The target is rubrerythrin from Gammaproteobacteria.

Target sequence: MRFEQVRDILGHAREFHKYLGEFYQNLVEQEEAARIKMLLEYLGRHEKFLEQGIASFEENASEQVLDTWFQFTQDKATLKLPNGNNIKSNMSVEDVIRMGLELDNCLIKLYKDAAEESEVPEVKEVFNNLLKMEQEEEHHLVRAALDSRDI

Starting binder: SESELDEMFLRIAKKVEPYDPDAILFLIKLMDVIEEYKDEDLNIKITIEDGVIRARIKDENGEVKEYSYELKSSKVEDDTFTLRLRRKKR

Folding the sequences together gives this model.
């Protein structure tokens, strides 16, 4: 069993979103296809929005909330940083969407686990809101992948 | 040219993205539509007017297709983008 505080989980999540935003922006600079650049900027903006949302909550939350402890049963979600060396050249729209969905799934699992393990209503609400935002992004990306004719 | 098409879309994207990032997905799908014309010369007009992106694509036969997207914000400045896309047969 492992114990973590709300502040630690939020800090890790915020830094992960910050890293993803920077990762997507660096890919923008490496890509030549306008369509791919635009999609990467979209993904980067989403990550920056979530980073800022977490930072805002950290600034406004009480120390009591931030110092709340979680007890994780061993299935701690692992946030794996993407490795730029594994990024193939000439990515398609589908490739970028698949990458975004894989990274979002890691966050969805983390936020779902955190919401389920919390007994404090305010903490549970924060992680449920983050979970909802990531699930909405997932739906947007899936919709973008399914039918290019449906504008 | 195709580079001019890309440049036009990148300029539109920079203008709308700060106010409504979901508009980027519309622009990407619009580029897919343009690619379906393959070897046809096209006249493309995209306007931002009163918070609405409107696109008119006129093909070689004079046939026009129109597409629109309502921005989440009316703060995007009105603008007009036009391009005569010339294509070479393969």
């Amino acid at each position: 069993m492992r114990f973590e505080q709300v502040r630690d989980i939020l800090g890790h999540a915020r830094e992960f979103h910050k890293y993803l935003g920077e990762f997507y922006q660096n890919l923008v600079e490496q890509e030549e296809a306008a369509r791919i650049k635009m999609l990467l900027e979209y993904l980067g903006r989403h990550e920056k929005f979530l980073e800022q949302g977490i930072a805002s909550f950290e600034e406004n939350a009480s120390e009591q909330v931030l110092d709340t402890w979680f007890q994780f049963t061993q299935d701690k979600a692992t946030l794996k940083l993407p490795n730029g060396n594994n990024i193939k050249s000439n990515m398609s729209v589908e490739d970028v969407i698949r990458m975004g969905l894989e990274l979002d799934n890691c966050l969805i699992k983390l936020y779902k686990d955190a919401a389920e393990e919390s007994e404090v209503p305010e903490v549970k609400e924060v992680f449920n809101n983050l979970l909802k935002m990531e699930q909405e992004e997932e739906h947007h990306l899936v919709r973008a992948a399914l039918d290019s004719r449906d504008i | 040219s195709e580079s001019e098409l890309d440049e036009m879309f990148l300029r539109i994207a920079k203008k709308v993205e700060p106010y409504d990032p979901d508009a980027i997905l519309f622009l990407i799908k619009l580029m897919d539509v343009i690619e379906e014309y393959k070897d046809e010369d096209l006249n493309i007009k995209i306007t931002i007017e009163d918070g609405v992106i409107r696109a008119r694509i006129k093909d070689e036969n004079g046939e026009v297709k129109e597409y629109s997207y309502e921005l989440k914000s009316s703060k995007v400045e009105d603008d007009t983008f036009t391009l005569r896309l010339r294509r070479k047969k393969r």

Nothing here is measured in a lab: the structures are predictions, and each effect is judged from the computed interface.

The first variant is P21D, in the binder's second helix, where the proline rests against target R45. The prediction is a large improvement on the starting design, and this becomes the reference, the design that further mutations build on. D21 forms a salt bridge with R45 and touches target Y42, which also gains a hydrogen bond from binder D22. Giving the arginine a charged partner probably accounts for much of the gain.

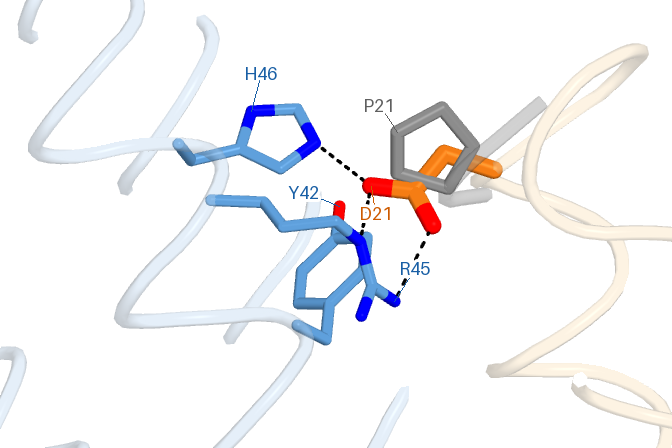
P21D, with the old side chain in gray, the new one in orange and target Y42, R45 and H46 in blue. Here and below, any dashes link polar atoms that lie close in one sampled model; the description keeps to bonds found in a majority of the models.

Next door, D22R replaces the aspartate that hydrogen-bonds to target Y42. With this mutation, the target is predicted to be bound better, and the reference now carries P21D+D22R. The arginine lies against target Y42 and H140, hydrogen-bonds to the histidine and makes a salt bridge with target E137. Its length and positive charge seem to bring another stretch of the target within reach.

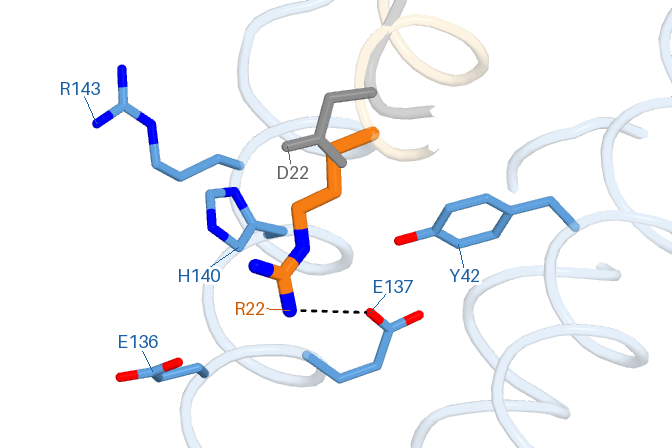
D22R among target Y42, E136, E137, H140 and R143.

F26W enlarges a second-helix residue that only grazes target I151. It weakens the modelled interaction, so F26 stays. The tryptophan does settle against I151, but binder D21 loses its salt bridge to target R45, and binder L25 trades target L141 for A144. The bigger ring may nudge the helix away from more useful contacts.

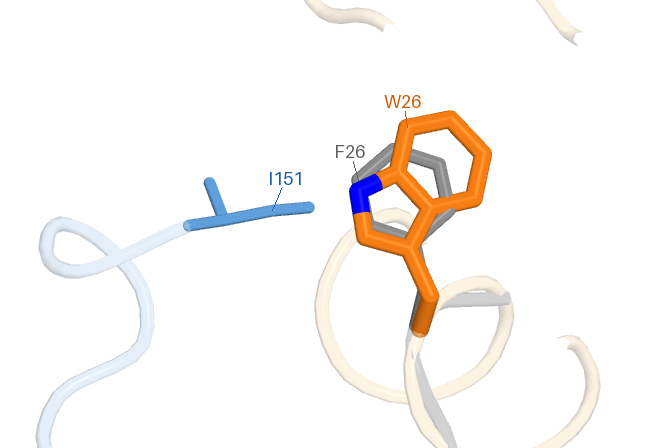
F26W beside target I151.

In the first helix, D6G removes a side chain that sits against target A34. Judged against the reference, predicted binding is greatly diminished, and the mutation is dropped. Glycine hardly reaches A34, the D21 bridge to target R45 goes, and binder M31 leaves target M38. Glycine favors helices poorly, so a less stable helix may compound the lost contact.

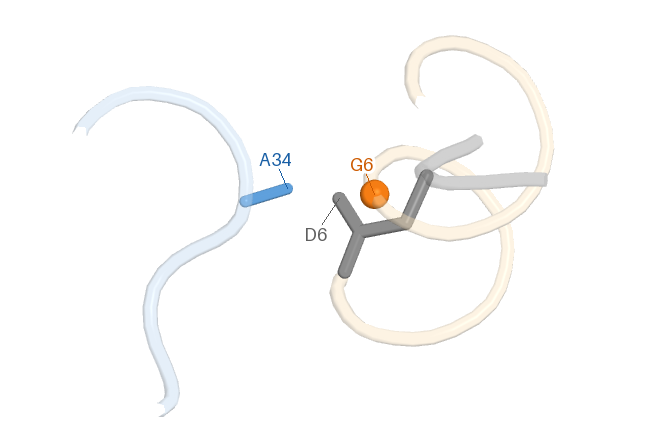
D6G beside target A34.

D21S changes the aspartate that touches target Y42 and pairs with R45. This variant is expected to lose a great deal of affinity, so D21 is kept. Serine still touches Y42 but cannot form the salt bridge. With both proline and serine far behind aspartate, the negative charge looks like what matters here.

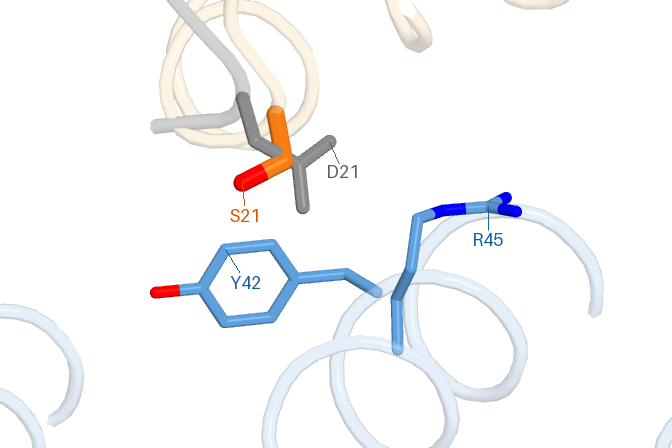
D21S with target Y42 and R45.

I28M alters a second-helix residue nestled among target M38, L39 and V93. The computed result is a large step back, and the reference stands. The binder no longer takes up a reliable position, so there are no new contacts to interpret. Methionine is hydrophobic too, which suggests that this patch depends on isoleucine's compact, branched shape.

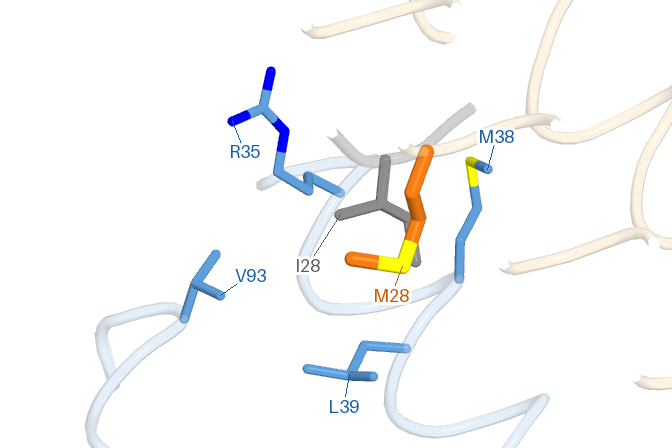
I28M with target R35, M38, L39 and V93.

Over on the third strand, Y67I replaces a tyrosine that leans on target I151. After this change, the target is predicted to be bound far less well, and Y67 stays. Isoleucine makes no consistent contact with the target. It may be too short, or the ring may support the binder's own fold; the contacts alone hardly explain so large a loss.

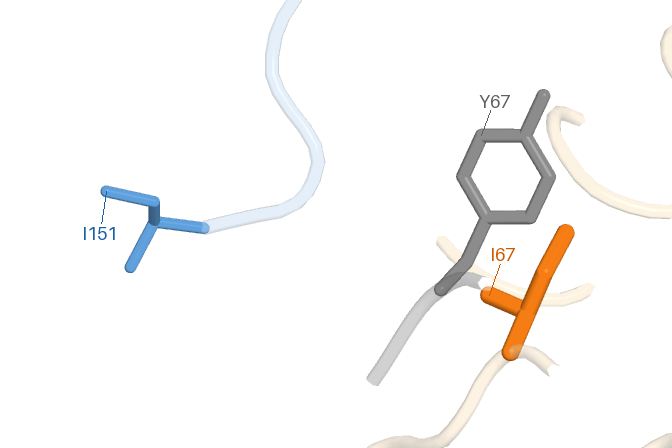
Y67I near target I151.

I28E puts a carboxylate where the binder's isoleucine meets target M38, L39 and V93. It sharply weakens the predicted interaction and is set aside. As with methionine, the binder's placement is too uncertain to read. Burying a charge among nonpolar side chains is probably costly, and both replacements also give up the branched shape.

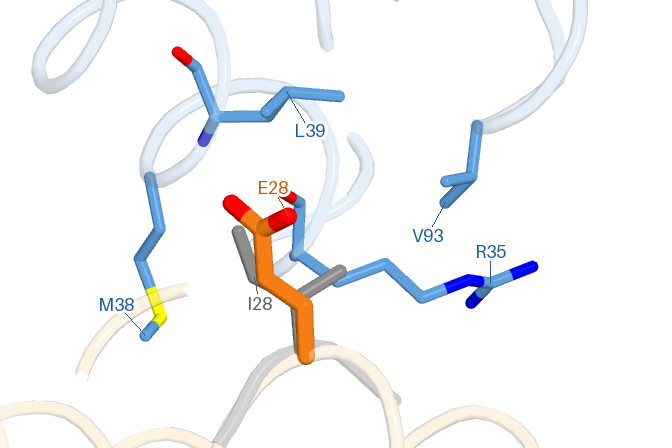
I28E laid onto the earlier design's pose, with target R35, M38, L39 and V93.

E17M swaps out a first-helix glutamate that lies along target R45 and forms a salt bridge with it. Relative to the reference, modelled binding is much reduced, so E17 remains. Methionine touches target E41 and R45, and its backbone hydrogen-bonds to R45, but the salt bridges from binder positions 17 and 21 are both gone. The added contact apparently cannot replace that charge pairing.

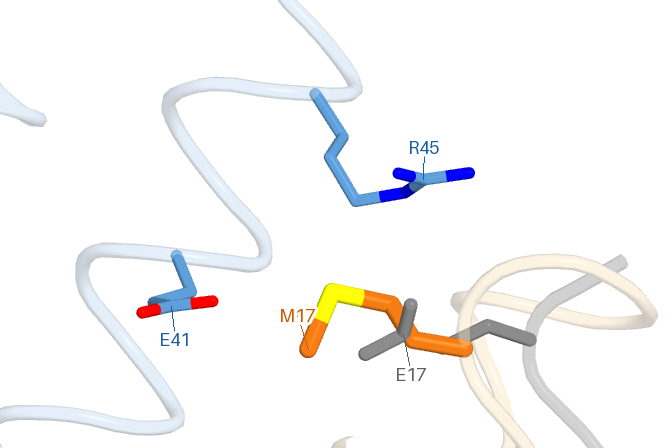
E17M with target E41 and R45.

L25V shortens a second-helix leucine that spans target Y42, H140 and L141. The variant is predicted to lose substantial affinity and is not kept. Valine touches target A144 instead, while binder D21 and R22 lose their salt bridges to target R45 and E137. Leucine's reach probably seats the helix so that both can form.

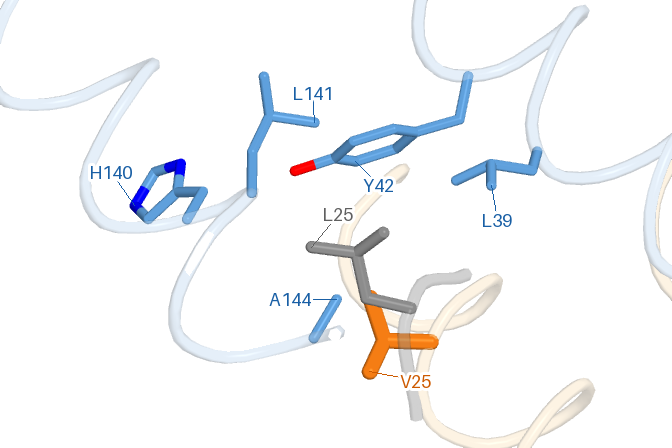
L25V among target L39, Y42, H140, L141 and A144.

I24T puts a smaller, more polar residue where the second helix contacts target M38 and Y42. The prediction is an improvement, and the reference becomes P21D+D22R+I24T. Threonine keeps the Y42 contact and gives up M38, with no new contact to explain the gain. Perhaps a smaller side chain fits more comfortably here.

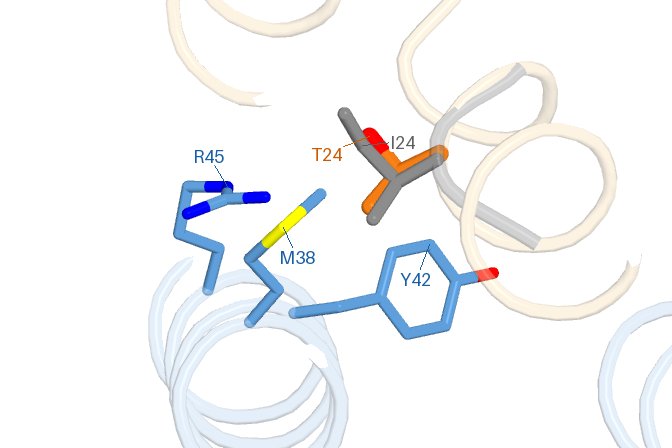
I24T with target M38, Y42 and R45.

D6Y places an aromatic ring at the first-helix position that touches target A34. With it, the target is expected to be bound far worse than by the reference, so D6 is retained. Tyrosine reaches target A34 and M38, and binder T24 gains a hydrogen bond to target R45, but binder I28 loses target V93. The bulk may shift the binder; taken with glycine, this suggests a preference for modest size, or for the charge itself.

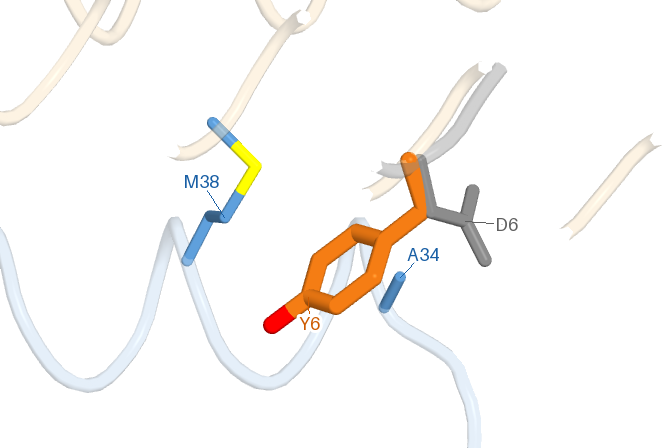
D6Y with target A34 and M38.

T24D introduces a charge where the binder's threonine touches target Y42. It weakens the computed interaction, and T24 stays. D24 makes a salt bridge with target R45, but it and binder D21 are both off Y42, and binder E17 no longer lies as closely along R45. Another acid may simply crowd an arginine that already has partners.

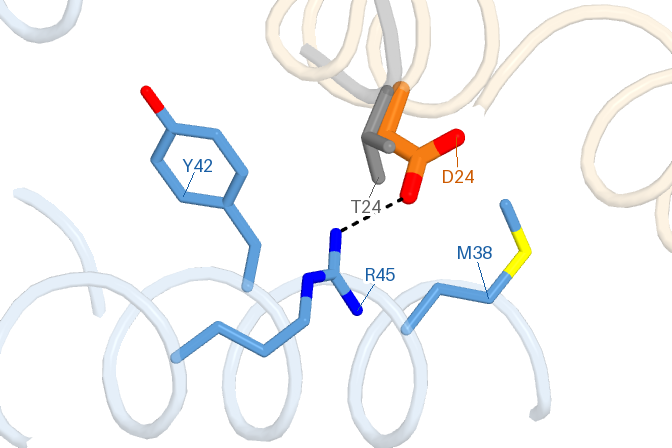
T24D with target M38, Y42 and R45.

S73D falls in a binder loop that has no lasting contact with the target. Compared with the reference, predicted binding is essentially unchanged, and the mutation is not carried forward. The aspartate does not engage the target either, presumably because the loop is too far away.

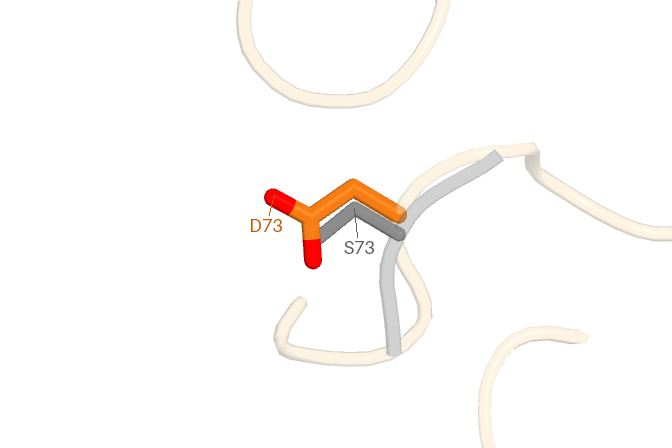
S73D, with no target residue near enough to draw.

D32L replaces a second-helix aspartate that pairs with target R35 and touches V93. The variant is predicted to keep about the same affinity, and the reference stands. Leucine contacts target V93 and S148, while binder E35 picks up a salt bridge to R35, which may make up for the one lost.

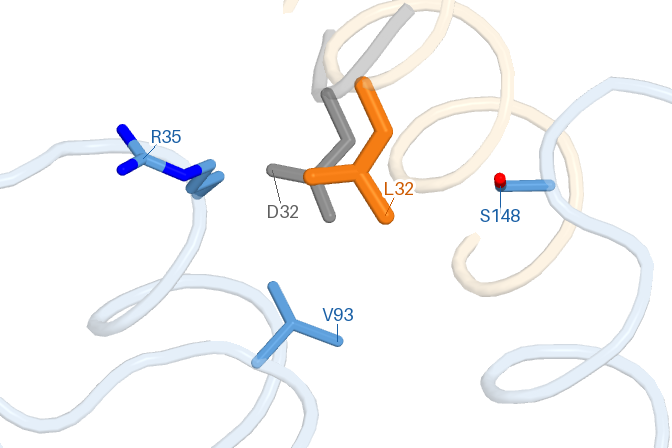
D32L with target R35, V93 and S148.

The best design overall is P21D+D22R+I24T, predicted to bind far better than the start and with a confidently modelled interface.

Final binder: SESELDEMFLRIAKKVEPYDDRATLFLIKLMDVIEEYKDEDLNIKITIEDGVIRARIKDENGEVKEYSYELKSSKVEDDTFTLRLRRKKR

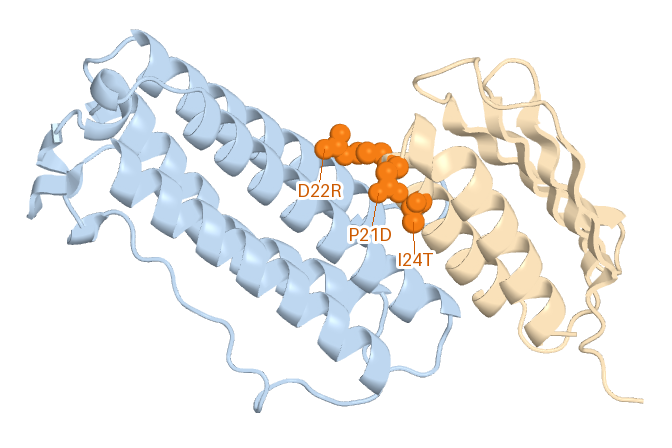
The final complex, with the target in pale blue, the binder in pale orange and the side chains of P21D+D22R+I24T as orange spheres.

The predictions favor a binder whose second helix presents a closely fitted hydrophobic center with complementary charges around it. The center wants isoleucine at binder position 28, against target M38, L39 and V93, and leucine at 25, against target Y42, H140 and L141, with binder L10 and M31 also covering M38. Around it, acids at 17 and 21 pair with target R45, and arginine at 22 reaches target E137 and H140. Position 24 does best with a small, uncharged threonine beside target Y42. Aspartate at 6 and tyrosine at 67 are worth keeping, though the reasons are less clear, while 32 accepts aspartate or leucine.

The changes to avoid, on these predictions, are neutralizing 17 or 21, adding another acid at 24, shortening 25, putting a longer or charged side chain at 28, and placing glycine at 6 or extra bulk at 6 or 26. A new contact seems to be worth little if it disturbs the hydrophobic fit or the salt bridges to target R45.